Designing a minibinder against ribosomal protein L15

The surface this binder covers on 50S ribosomal protein L15, from the Terrabacteria group, is a short helix and the loops around it. The helix displays charged side chains beside small alanines, while the loops offer serines, an aspartate and exposed glycine backbone.

The target sequence is: MVNVADLAEKFPNGGTATVADIVAAGLVRKNQPVKVLGNGDLSVKLDVTANKFSKSAAEKIQAAGGSTTEA

The starting minibinder, 88 residues long, is: SGEDENDPDLQPKNWMPEALAFLKDPSGKTARNAAKKMKALGAPPSSIKNMLKLYKKYRKDPKKIAMVVRIVAIILKVAKKKKAAAQQ

The binder lays its fourth helix across the target's Glu59, Lys60 and Ala63 and on toward Asp41 and Ser43. Its third helix meets the end of the target helix, and its N-terminal loop lies near target Ser56. All structures and effects on binding here come from a computer model's assessment of the interface, and none is measured.

Each candidate is made from the parent, the best design so far, and compared with it. Mutations always refer to the binder, and they carry forward only when a candidate becomes the parent.

Q: What does K29A do in the second helix?

A: Computed binding stays about level, and the parent remains. Neither lysine nor alanine makes steady contact with the target from here. Binder Val78 stops resting against target Ser43, with no apparent cost.

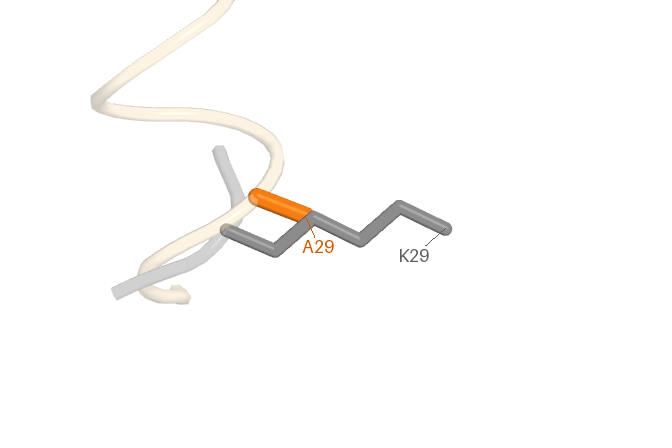
Close-up of K29A, with the old side chain gray and the new one orange; target residues, blue in close-ups, are too distant to appear. Dashes in these pictures mark polar contacts in a single prediction; only those that persist from model to model count as bonds in the text.

Q: How does N50R fare in the third helix?

A: Computed binding goes down. Asn50 hydrogen bonds to the backbone of target Gln62 and lies against Gly65. Arginine keeps the latter contact but bonds to the backbone of target Gly66 instead. A compact amide may suit this helix end better than a long, charged side chain.

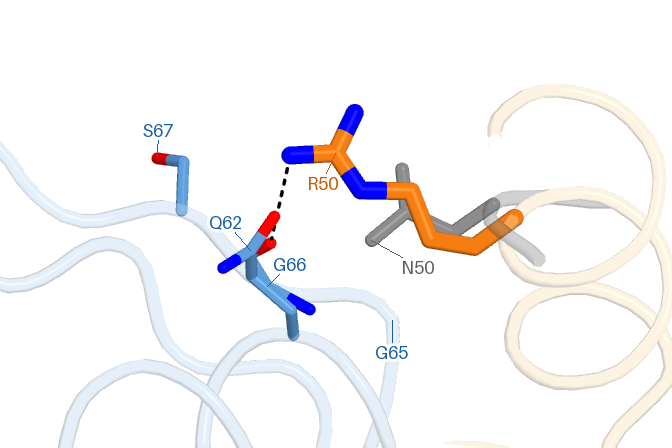
N50R beside target Gln62, Gly65, Gly66 and Ser67.

Q: What about N33K/K82Q, in the second and fourth helices?

A: There is little change in computed binding, so neither mutation is kept. Position 33 has no lasting target contact in either form. Gln82 packs against target Ser43 and hydrogen bonds to it, where lysine only grazed it, but the pair brings no net gain.

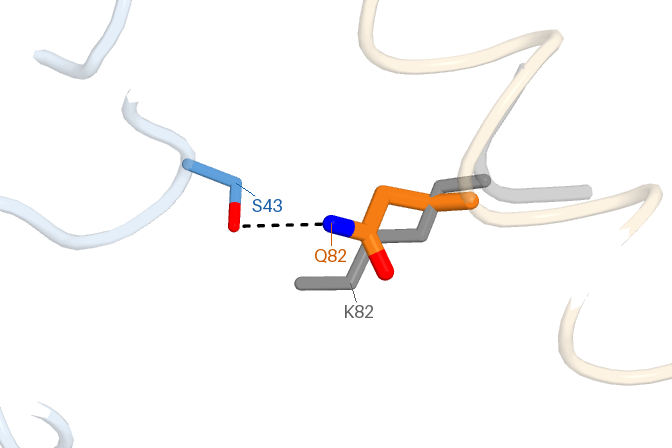
K82Q beside target Ser43.

Q: What follows from M67Y/K82S, both in the fourth helix?

A: The pair sends computed binding down. Tyr67 keeps methionine's packing against target Glu59 and adds a hydrogen bond to Gln62, while Ser82 loses a faint touch on target Ser43. Binder Asp4 also gains a bond to the backbone of target Gly38, so the contacts do not readily explain the decline.

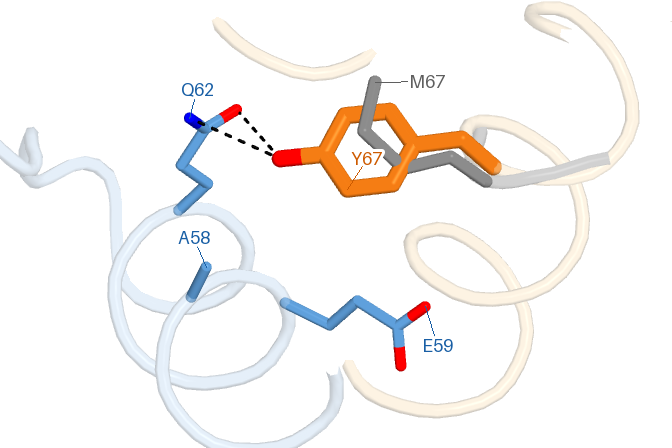
M67Y with target Ala58, Glu59 and Gln62.

Q: And M67L on its own?

A: Computed binding goes down here too. Both side chains are hydrophobic, and both sit against target Glu59. The difference may be shape, since flexible, unbranched methionine can settle along a glutamate's carbon chain in ways that branched leucine cannot.

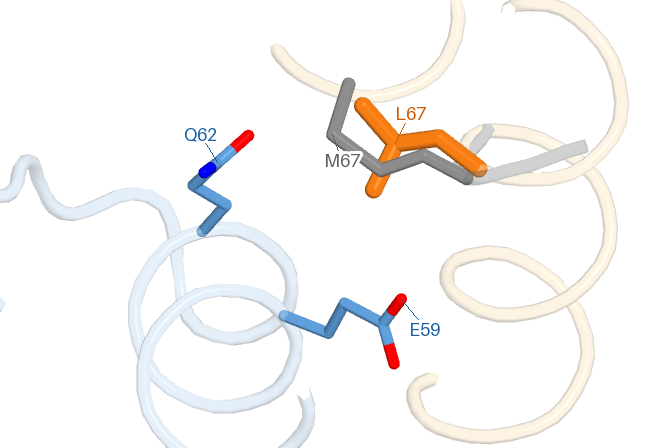
M67L with target Glu59 and Gln62.

Q: What happens with E3K/I71Q?

A: Computed binding goes down sharply, and the binder can no longer be placed reliably. In the parent, loop residue Glu3 only brushes target Leu37, whereas Ile71 in the fourth helix presses on target Glu59, Gln62 and Ala63. Making that central position polar is a plausible cause, though the loop's charge reversal may contribute.

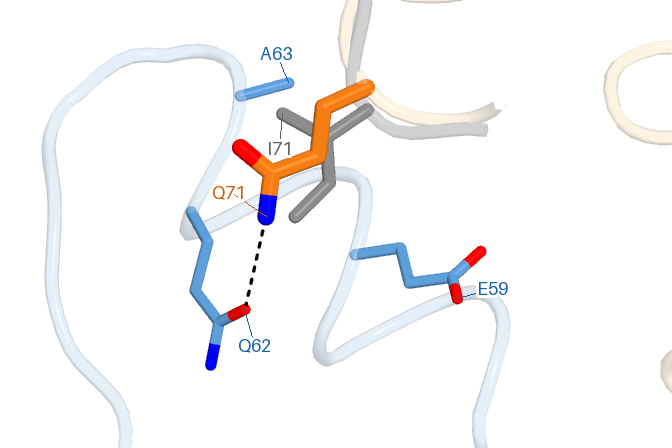
I71Q with target Glu59, Gln62 and Ala63.

Q: How does E3Q/R70L compare with the parent?

A: It takes computed binding far down, leaving no trustworthy arrangement of the complex. The parent's Arg70, in the fourth helix, lies against target Lys55 and Glu59 and forms a salt bridge with the glutamate. Leucine cannot pair charges, which may matter more than altering Glu3's light touch on target Leu37.

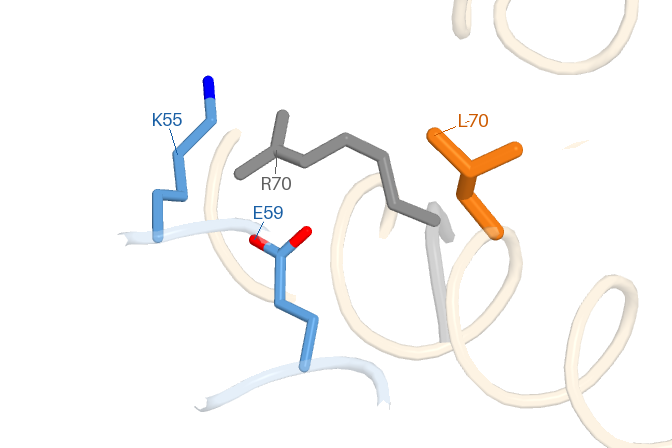
R70L laid onto the parent's pose, with target Lys55 and Glu59.

Q: What does M67E/R70Y do?

A: Computed binding drops steeply, and the binder's position is uncertain. Both original residues contact target Glu59. The mutations put a negative charge near that glutamate and remove its positive partner, so repulsion is a reasonable inference, although their effects cannot be separated.

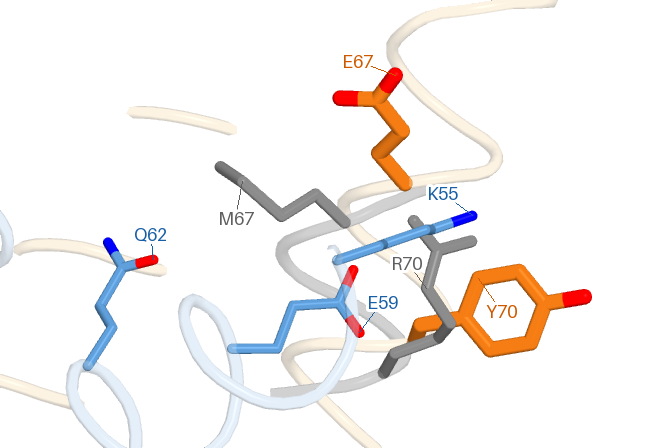
M67E/R70Y with target Lys55, Glu59 and Gln62.

Q: What comes of D4E/D7S in the N-terminal loop?

A: Computed binding goes down. Asp4 nestles against target Lys55 and Ser56 and bonds to the serine's backbone, but the longer Glu4 finds no stable contact. Ser7 merely skims target Ser56, giving up Asp7's hydrogen bond to it and salt bridge to target Lys60. Together the changes appear to loosen the loop.

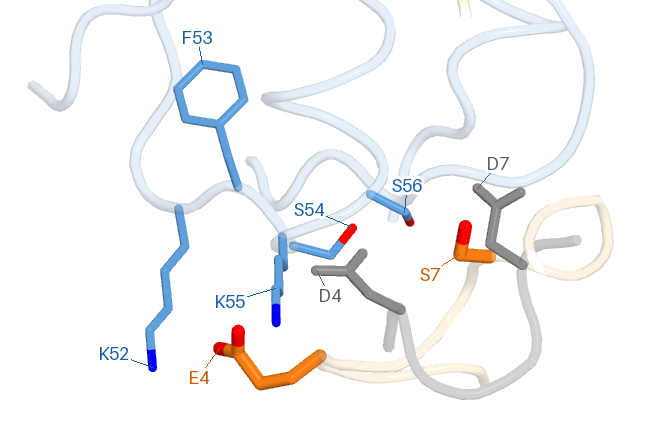
D4E/D7S near target Ser54, Lys55 and Ser56, with the old binder laid onto the new pose.

Q: What comes of D7N/K82Q?

A: Computed binding goes up, and this candidate becomes the parent. Asn7 trades aspartate's links to target Ser56 and Lys60 for a hydrogen bond to the backbone of target Gly38. Unlike a carboxylate, its amide can donate hydrogen bonds as well as accept them. Gln82, like the lysine before it, hardly meets target Ser43. The level result for N33K/K82Q hints that D7N matters more, but no candidate isolates it.

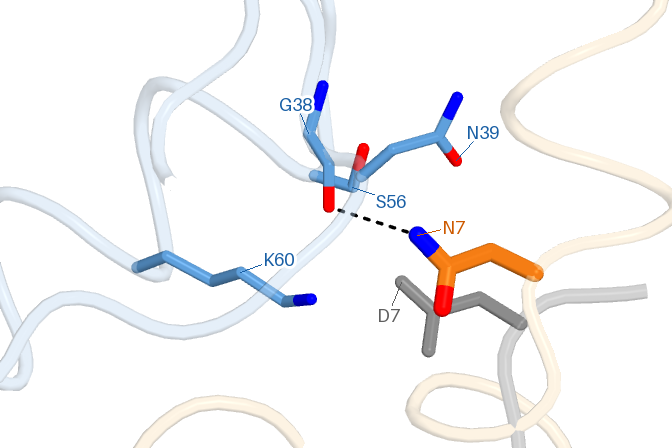
D7N with target Gly38, Asn39, Ser56 and Lys60.

Q: How does L10A/N50E fare?

A: Computed binding goes a long way down, with no dependable placement of the binder. In the parent, loop residue Leu10 leans on target Ser56, and Asn50 bonds to the backbone of target Gln62. Alanine offers less packing surface, and glutamate may be unwelcome among the carbonyl oxygens at a helix end. Either could be responsible.

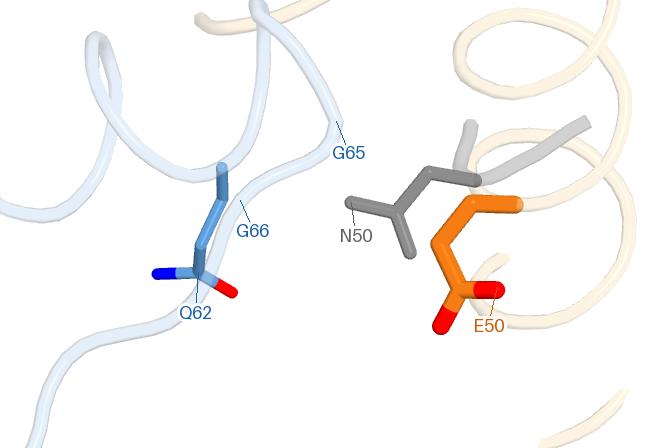
N50E laid onto the parent's pose, with target Gln62, Gly65 and Gly66.

Q: What does F22L do in the first helix?

A: It moves computed binding up and joins the parent. Neither phenylalanine nor leucine steadily touches the target, though binder Asp4 gains packing against target Ser56. An adjustment within the binder's fold is possible, but direct contacts do not explain the gain.

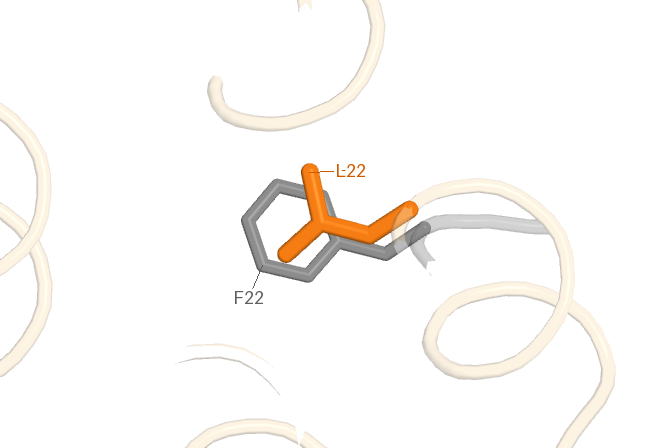
F22L, with no target residue near enough to draw.

Q: What about E3P/L10V, both in the N-terminal loop?

A: Computed binding falls heavily. In this parent, Glu3 hydrogen bonds to target Ser54 and Ser56 and the backbone of Gly38 and Asn39, while Leu10 rests on target Ser56. Neither replacement holds a contact. Binder Asp4 also loses its backbone bonds to target Lys55 and Ser56, suggesting a wider disturbance of the loop, for which new packing of binder Leu54 on target Gln62 does not compensate.

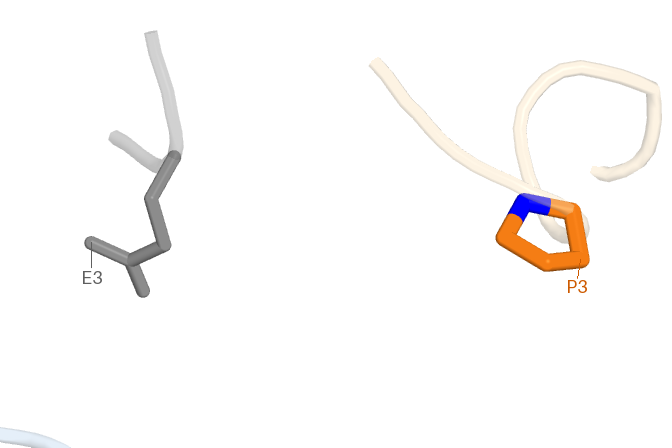
E3P, with the old binder laid onto the new pose and no target residue in range.

Q: What is the effect of D4Y?

A: Computed binding goes down. The parent's Asp4 hydrogen bonds to target Ser54 and Ser56 and the backbone of Lys55 and Ser56. Tyrosine still lies against target Lys55 and Ser56 but makes none of those bonds. A short carboxylate probably suits the start of this helix, where backbone NH groups lack partners.

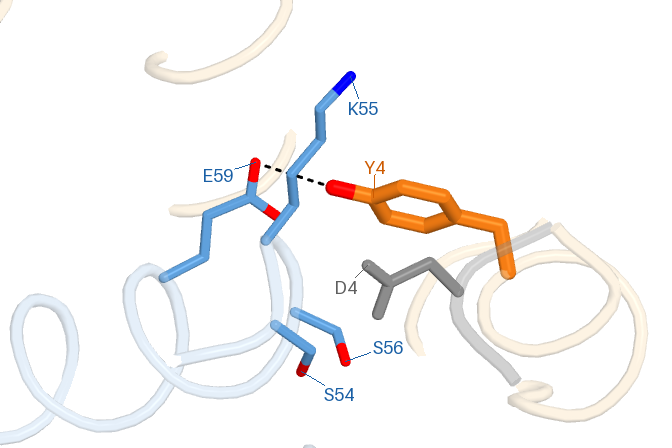
D4Y with target Ser54, Lys55, Ser56 and Glu59.

Q: How does R70A/V78M fare in the fourth helix?

A: Computed binding is far lower. Ala70 scarcely reaches target Glu59, so the salt bridge is gone, and Met78 packs against target Asp41 where valine met Ser43. Binder Asp4 also loses packing on target Ser56, and binder Ser47 its bond to the backbone of target Ala64. Every Arg70 replacement so far accompanies a large loss, though always alongside another mutation.

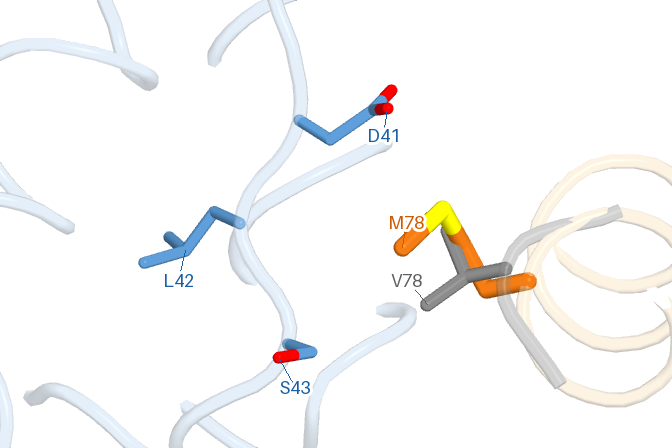
V78M with target Asp41, Leu42 and Ser43.

Q: What happens with E3Y/I74M?

A: Computed binding goes down sharply, and the model settles on no convincing complex. The parent's Ile74, in the fourth helix, fits against target Glu59, Lys60 and Ala63, while Glu3 bonds around target Gly38 and Ser54. Methionine may fit the central patch poorly, or tyrosine may crowd the loop.

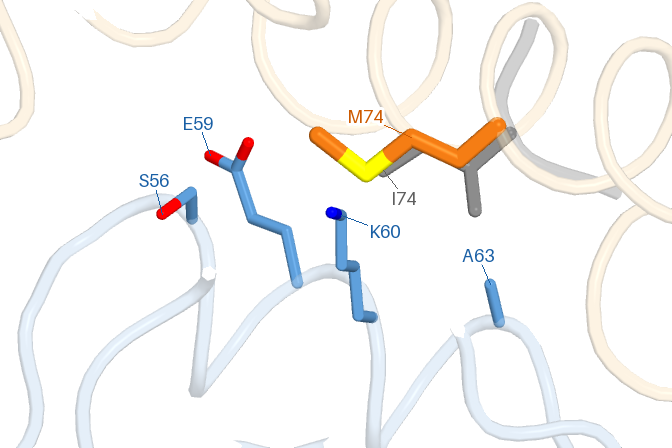
I74M with target Ser56, Glu59, Lys60 and Ala63.

Q: What do the loop mutations E3D/P44S do?

A: Computed binding goes up, and both pass into the parent. Asp3 gives up Glu3's hydrogen bonds and has no steady target contact. Ser44 grazes target Ala64 where proline grazed Ser43, and binder Ser47 loses its bond to the backbone of that alanine. These contacts leave the improvement unexplained, and neither mutation can be credited alone.

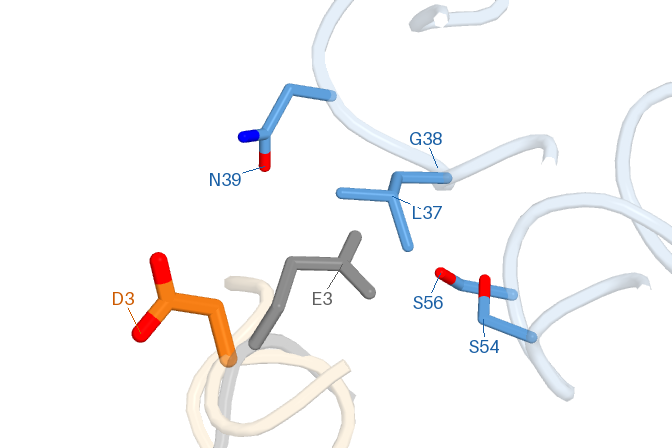
E3D with target Leu37, Gly38, Asn39, Ser54 and Ser56.

Q: How does S1N/K77Q compare?

A: It brings computed binding far down. The binder's first residue only shifts its glancing contacts from target Lys35 and Leu37 to target Asn3 and Asn39. In the fourth helix, Gln77 loses lysine's salt bridge to target Asp41, and elsewhere binder Asp4 loses its bond to target Ser54. The missing charge pair is a likely contributor, though it is not tested separately.

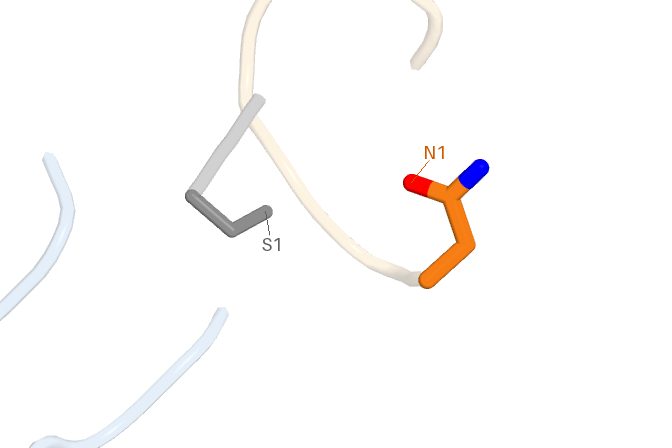
S1N, with the old binder laid onto the new pose and no target residue close enough to show.

Q: What is the effect of M67F?

A: Computed binding goes down. Phenylalanine keeps the packing against target Glu59 and extends it to Gln62, and binder Ser47 regains its bond to the backbone of target Ala64. Added contact fails to help, as with tyrosine, which fits the idea that this position prefers methionine's flexibility.

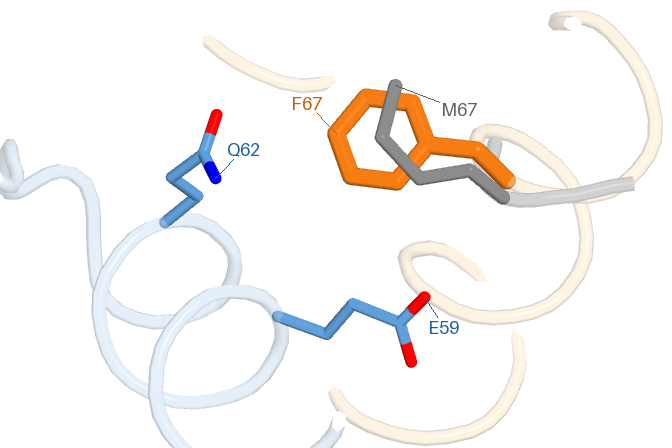
M67F with target Glu59 and Gln62.

The best design overall carries E3D/D7N/F22L/P44S/K82Q. Its computed binding is far above that of the start, and its interface is predicted with confidence.

Its sequence is: SGDDENNPDLQPKNWMPEALALLKDPSGKTARNAAKKMKALGASPSSIKNMLKLYKKYRKDPKKIAMVVRIVAIILKVAKKQKAAAQQ

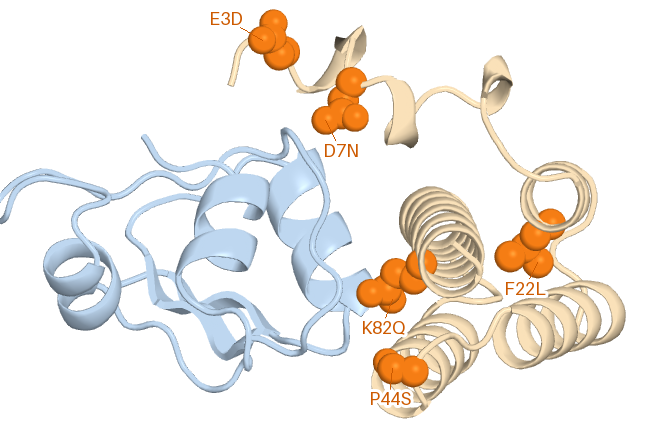
The final complex, with the target pale blue, the binder pale orange and side chains that differ from the start as orange spheres.

For this target, the predictions favor a binder helix with a hydrophobic center and positive charges on either side. Binder Ile71, Ile74 and Ile75 gather around target Ala63, Arg70 pairs with target Glu59, and Lys77 and Lys81 pair with target Asp41. Candidates that replace Arg70, Ile71, Ile74 or Lys77 all lose much predicted binding, although each carries a second mutation. At binder position 67 the evidence is more direct, with methionine preferred to leucine or phenylalanine.

Around that center, the predictions favor short polar side chains that reach the target's backbone: binder Asp4 at the start of the target helix, Asn50 at its end and, less certainly, Asn7 beside target Gly38. They disfavor longer side chains at binder positions 4 and 50, aromatic rings at 67, and combinations that shrink Leu10 or remove the salt bridges of Arg70 or Lys77. Positions off the interface deserve attention too, as Leu22 shows, while an extra contact is no assurance of better computed binding.